The binder covered a surface of β-strands and adjoining loops, rich in aromatic side chains, on a Flavobacteriaceae protein annotated as alpha-ketoglutarate decarboxylase. This 63-residue minibinder paired its single strand with target strands and laid two helices against the surrounding surface. All structures and outcomes described here were predicted computationally, and none was measured in an experiment.

Target sequence: MKLHLSNKRHFLLFLSFMGSAFMSCFSQGYGSQNPFWSQVRFGGSFGIGFGNNVVNIVASPSAIYQFNDQFALGSNLSFNYAKFGDSRFTAYGAGVLAYYNPIRSLQFSSEFEQLRVLRSYGNDFPDLQDNYWLPVLFLGVGYTSGPVTFGIRYDVLYDEGKSIYADPWMPFIRVFF

Starting binder: MKNLSPEERKEARDEIFRRLRLVPNGELLGRPPVHIEAHFDPDNKEKAIEFYSFILLIQLSQV

Folding the sequences together gives this model.
Amino acid sequence: MKLHLSNKRHFLLFLSFMGSAFMSCFSQGYGSQNPFWSQVRFGGSFGIGFGNNVVNIVASPSAIYQFNDQFALGSNLSFNYAKFGDSRFTAYGAGVLAYYNPIRSLQFSSEFEQLRVLRSYGNDFPDLQDNYWLPVLFLGVGYTSGPVTFGIRYDVLYDEGKSIYADPWMPFIRVFF
Amino acid sequence: MKNLSPEERKEARDEIFRRLRLVPNGELLGRPPVHIEAHFDPDNKEKAIEFYSFILLIQLSQV
């Protein structure tokens, strides 16, 4: 059993690469008249889910670049923790985001995430821990009214055995200020 | 300590998810989370703080 230590180097390299990409974006003359930053939005999402013996905490910081009135690209980091009675998982990773409004009231979205999932299966399987990669690709459609878009996204890579979600679809609210 | 094959791992996950979905607590894996996200211009940092504070208060009040 020597697999879990070998991934630490790859994770650190991934973080260094993502950090270098962000630093390159920030090194372009902050405090001057740089039009690049007028097209960038920072933000993200968080969520709390609860029920009897269920806790779920999600946090995903993001940055997006608005190319024009119709199209934006971005990236995010993702963290997801859930506990279901005696079992739990932690998922983390990074992703890329694309948003397209063919008309002002209609938005399509594509959100790809590559997550590392760590699971503990509870007292029925006390020595069982699982550690795997989970790709997620949400395709979404929403109605845009003013700064707000609401709609539904669907994970087209959904695998009931591996997914951290109970269902492949998820309603959303997306706000641009 | 036992290494499980990929298929044995999948079976264990499937069994746990099946139990969670069939028992009362499992059927209510919590309300389906609504994905809420916001994207702010850097000039709107105060609005961002207000937005996330408001969302947190709403989520905490639902307990």

Each design was made from the template, meaning the best binder up to that point, and all substitutions were in the binder.

The first design combined I16M and R21M in the first helix and came out level with the template. Binder residue 16 exchanged target S87 and Y121 for F84 and R119, while residue 21 lost its hydrogen bond to the target A166 backbone and found no lasting partner. The individual effects were not separated, and neither substitution was kept.

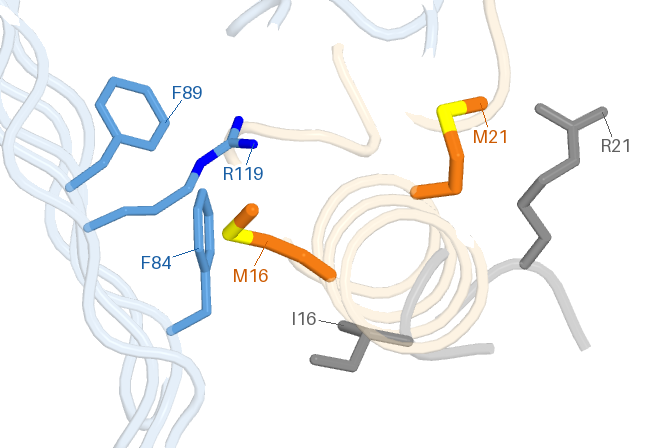
I16M and R21M near target F84, F89 and R119, with the old binder overlaid on the new pose, old side chains gray, new ones orange and target residues blue. Each close-up shows one of several predicted models, with close polar atoms joined by dashes; the text counts only contacts that most of the models share.

With D41N, just after the binder strand, the modelled interface improved. Asparagine retained the backbone pairing with target F177 and added hydrogen bonds to the backbone of target W37, S38 and V40. An amide can donate to carbonyl oxygens that a carboxylate would repel, so either the new bonds or the removal of charge may have helped. This design became the template.

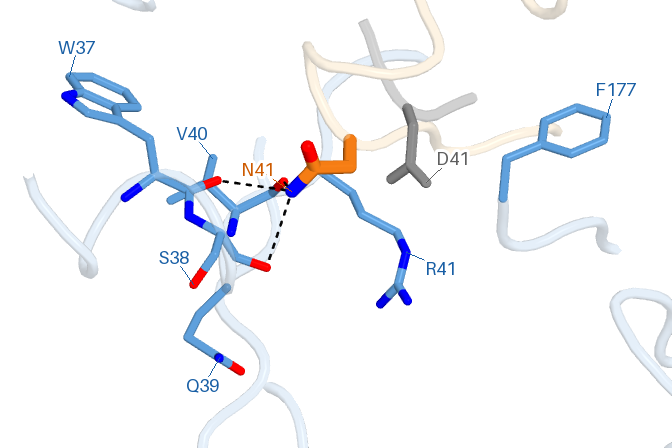
D41N beside target W37, S38, V40 and F177.

R9W, in the first helix, had a neutral predicted effect. Arginine had only grazed target L128, whereas tryptophan rested against it. The added nonpolar contact brought no evident benefit, and R9 stayed.

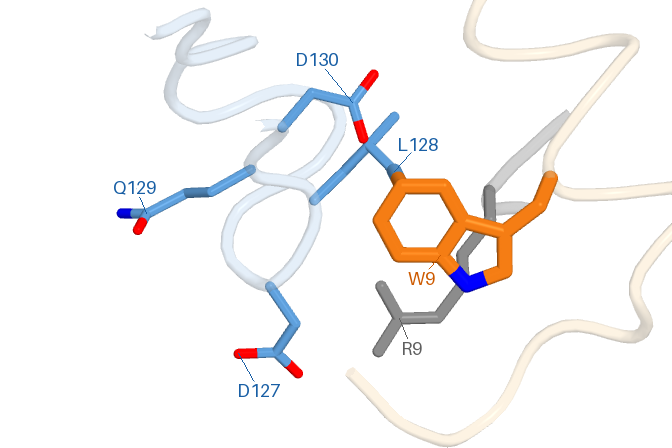
R9W near target D127, L128, Q129 and D130.

R21Q left the prediction about where it was. Both side chains lay against target A166, although the binder shifted, gaining a salt bridge from its R9 to target D130 and losing contacts with target Y121, F125 and G161. Gains and losses may have cancelled, and the template was retained.

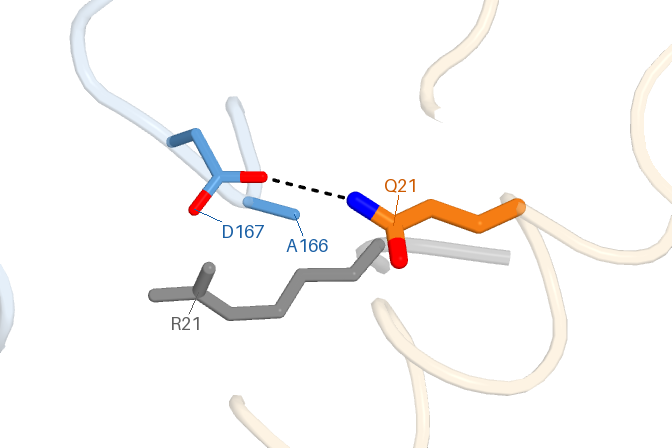
R21Q near target A166 and D167, with the old binder overlaid on the new pose.

L20I, also in the first helix, was not expected to alter affinity and was set aside. Leucine had touched target F84 and F89, while the β-branched isomer reached only F84. The F89 contact appeared dispensable in this template.

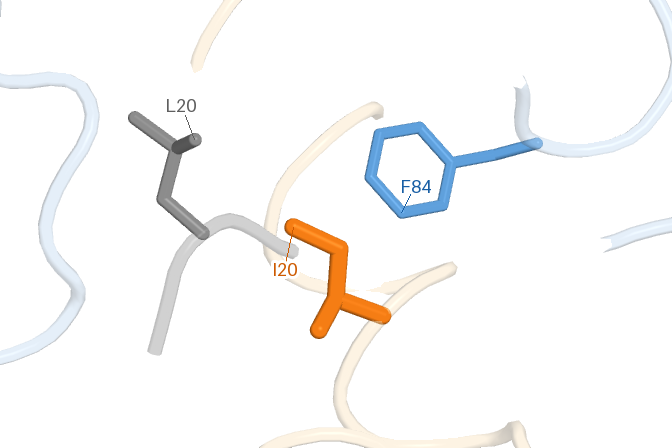
L20I beside target F84, with the old binder overlaid on the new pose.

The design pairing V34F, just before the strand, with Y52M, in the second helix, came out behind in the prediction. Phenylalanine kept valine's contacts with target P171 and I173 but lost F172. Methionine still met target F46 but, lacking a hydroxyl, gave up the hydrogen bond to the target G44 backbone. Either loss could have been responsible, and both substitutions were dropped.

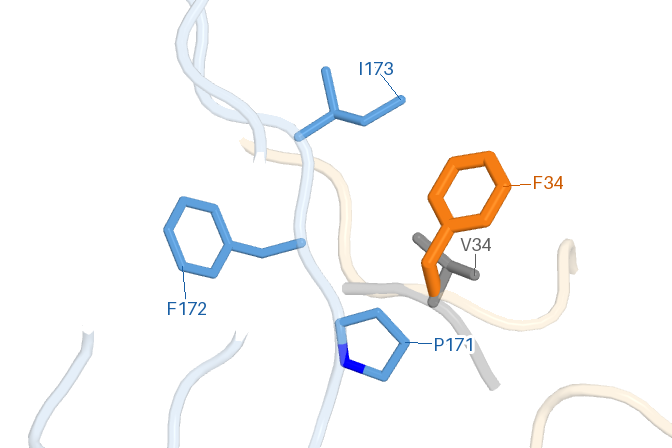
V34F against target P171, F172 and I173.

P24A in the first helix and E37D in the strand were together expected to enhance affinity greatly. Proline had scarcely reached target N56, whereas alanine settled against target F89, and binder R9 and R13 gained contact with target F125. The shorter acid at position 37 lost a hydrogen bond to target Y99 but preserved the strand pairing and the salt bridge to target R174, remaining near the like charge of target E111. Removing proline may have let the helix seat better, although neither substitution was tested alone. Both entered the template.

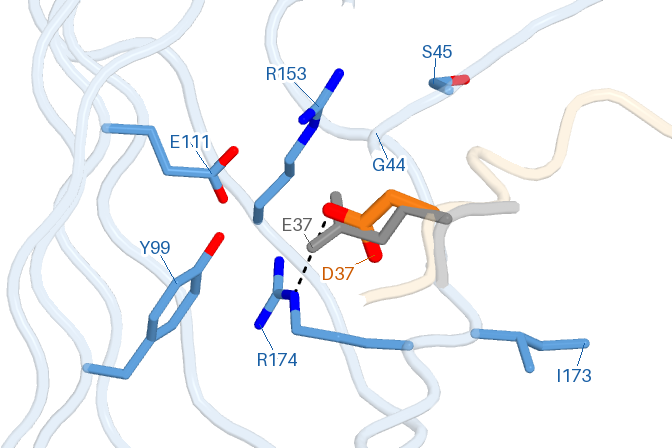
E37D among target S45, Y99, E111, I173 and R174.

N25Y, in the first helix, made no appreciable difference to the prediction. Asparagine had contacted target A166; tyrosine also reached target Y165, D167 and M170 and hydrogen-bonded to the W169 backbone. The contacts did not explain why this broader coverage earned nothing, and N25 remained.

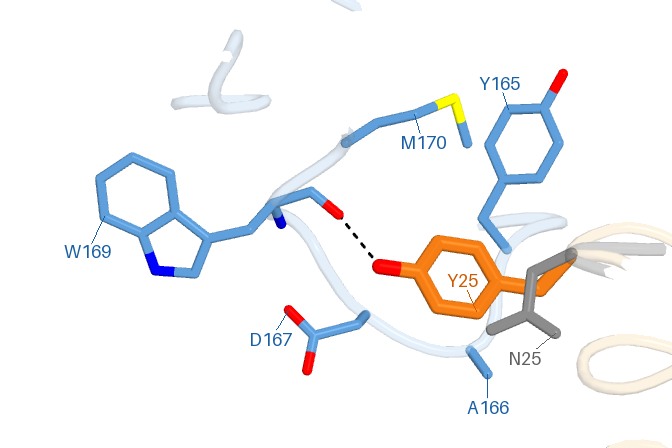
N25Y beside target Y165, A166, D167, W169 and M170.

With Q59F, in the second helix, the modelled interface deteriorated sharply. The ring still touched target G47 but could not reproduce glutamine's hydrogen bond to the target I48 backbone, and binder R31 lost its bond to I48 too. This stretch of target backbone appeared to need polar partners. The substitution was rejected.

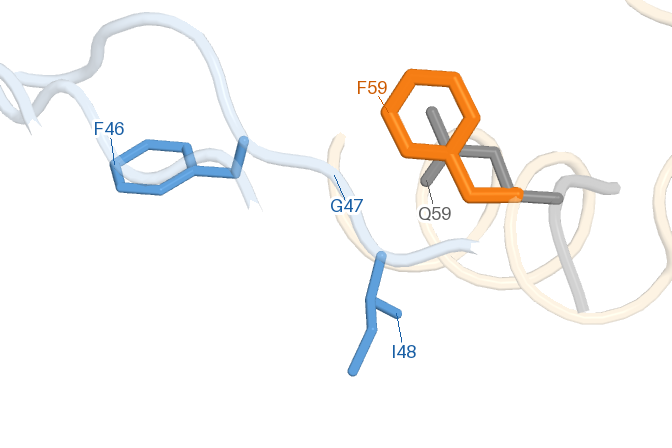
Q59F near target F46, G47 and I48.

The predicted effect of L29R, in the loop after the first helix, was negative. Leucine had covered target G49, F50 and V54, of which arginine retained only G49, and the bond from binder R31 to target I48 again disappeared. A charged side chain probably suited this nonpolar patch poorly, and leucine was kept.

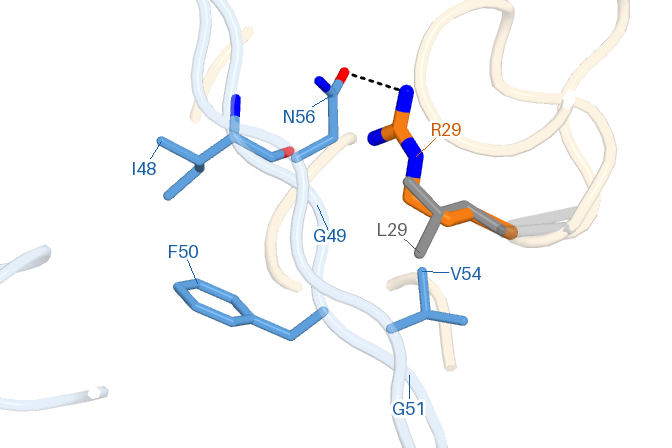
L29R near target G49, F50 and V54.

Q59I came out far behind the template in the prediction and was discarded. Isoleucine lay against target I48, but the hydrogen bonds to that backbone from binder positions 59 and 31 were both absent. With an aromatic and an aliphatic replacement faring alike, nonpolar contact seemed unable to compensate for the missing amide.

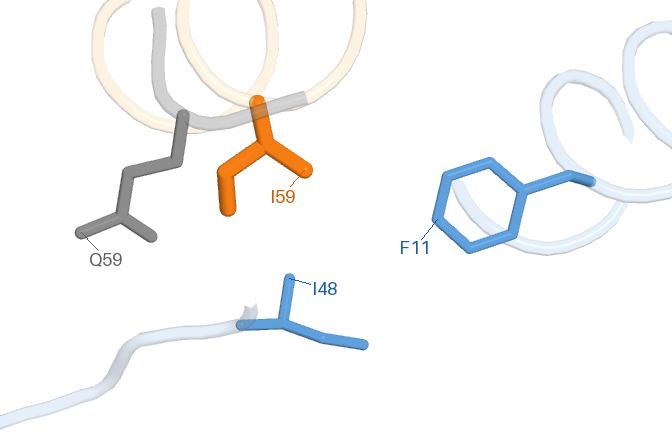
Q59I with target F11 and I48, with the old binder overlaid on the new pose.

R21H was expected to reduce affinity. In this template, arginine hydrogen-bonded to the backbone of target E160 and S163 and ran alongside I164, Y165 and A166. Histidine kept only the Y165 and A166 contacts, perhaps because its short, rigid side chain could not reach the same backbone groups. It was not adopted.

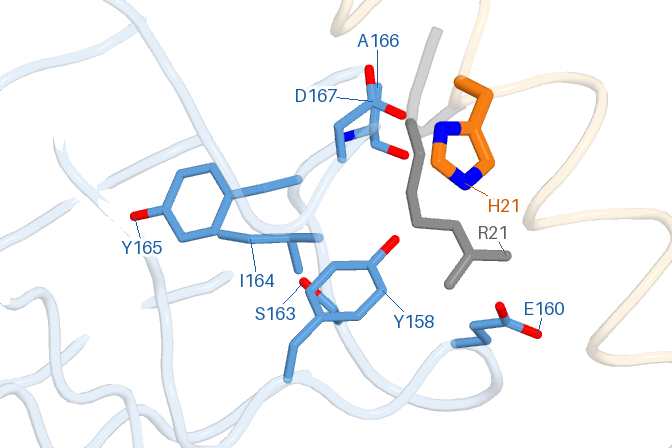
R21H at target E160, S163, I164, Y165 and A166.

R21Q was tried again, now alongside P24A and E37D, and its predicted effect was positive. Glutamine preserved arginine's contacts and added a hydrogen bond to the target Y165 backbone, while binder R18 engaged target A166. The same substitution had been neutral when position 21 met only A166, which suggested that its value depended on how the helix sat against this target loop. Q21 was carried forward in the new template.

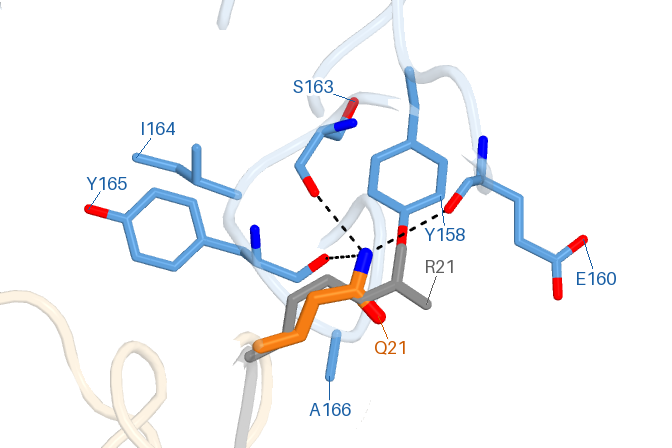
R21Q at target E160, S163, I164, Y165 and A166.

K45I, in the second helix, left the modelled interface about as good as before. Lysine had leaned on target F26, whereas isoleucine had no persistent target partner, implying that this contact contributed little. The template was unchanged.

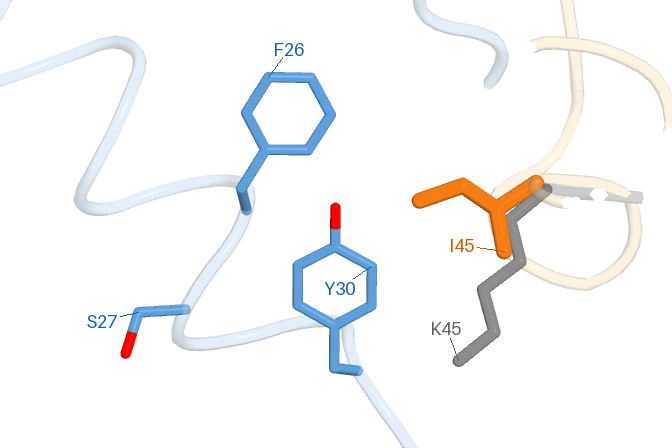
K45I near target F26, S27 and Y30.

N41Y came out even with the template and was not taken up. Tyrosine kept the backbone pairing with target F177 but traded asparagine's other hydrogen bonds for packing against target Q39, V40 and R41. Either that packing compensated, or the earlier gain at this position owed more to removing aspartate's charge than to the bonds themselves.

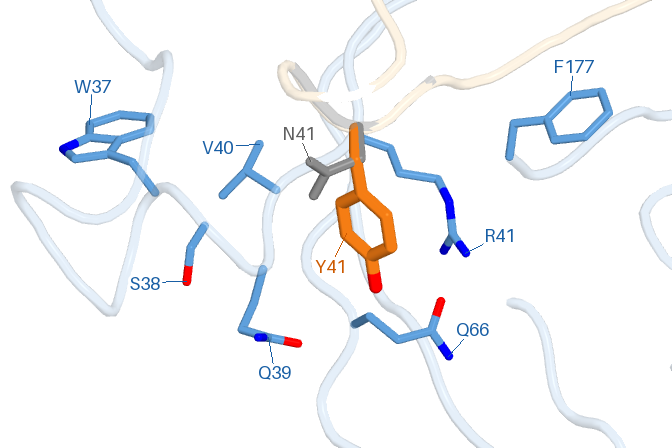
N41Y beside target Q39, V40, R41 and F177.

For N25D, predicted affinity was essentially unchanged. Aspartate maintained the hydrogen bond to the target A166 backbone and added contact with target Y165, but placed its negative charge near target D167. These effects may have offset each other, and asparagine was retained.

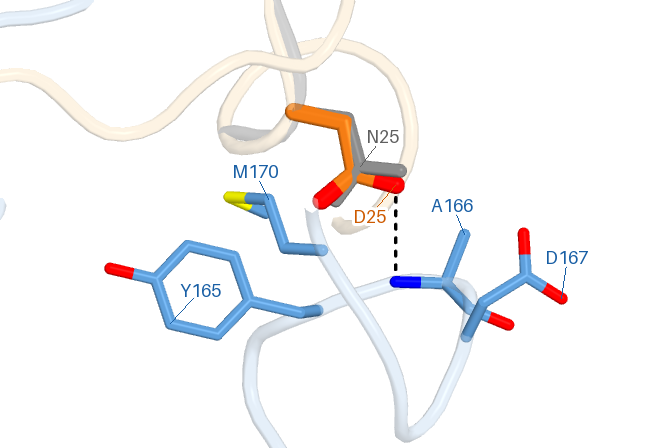
N25D near target Y165, A166, D167 and M170.

The best design overall carried R21Q, P24A, E37D and D41N. It came out far ahead of the starting binder, with a confidently predicted interface.

Final binder: MKNLSPEERKEARDEIFRRLQLVANGELLGRPPVHIDAHFNPDNKEKAIEFYSFILLIQLSQV

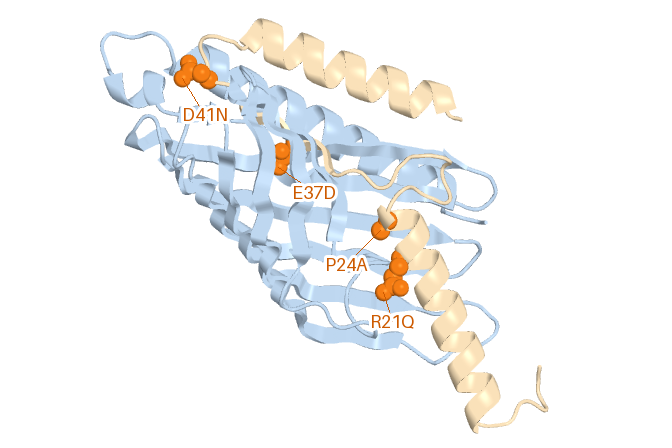
The final complex, with the target pale blue, the binder pale orange and the side chains from R21Q, P24A, E37D and D41N as orange spheres.

Overall, the predictions favored a binder whose residues 35 to 41 paired with the target backbone along P171 to F177 and at F42 and G44. Within that segment, binder H35 and H39, which were never varied, hydrogen-bonded to target R153 and S62 respectively, and an acid at 37 met target R174. An uncharged residue, asparagine or tyrosine, was preferred at 41. Elsewhere on the binder, the models favored glutamine at 59 for the target I48 backbone, leucine at 29 for the nonpolar patch at target F50 and V54, and alanine at 24 together with aspartate at 37. With that pair present, glutamine at 21 best suited the target loop from E160 to A166.

The predictions disfavored nonpolar replacements at binder position 59, arginine at 29, histidine at 21, and V34F combined with Y52M. Large aromatic side chains at 9, 25 and 41 were tolerated but gave no advantage over their templates, so added bulk appeared less useful on this target than well-placed polar partners for its backbone.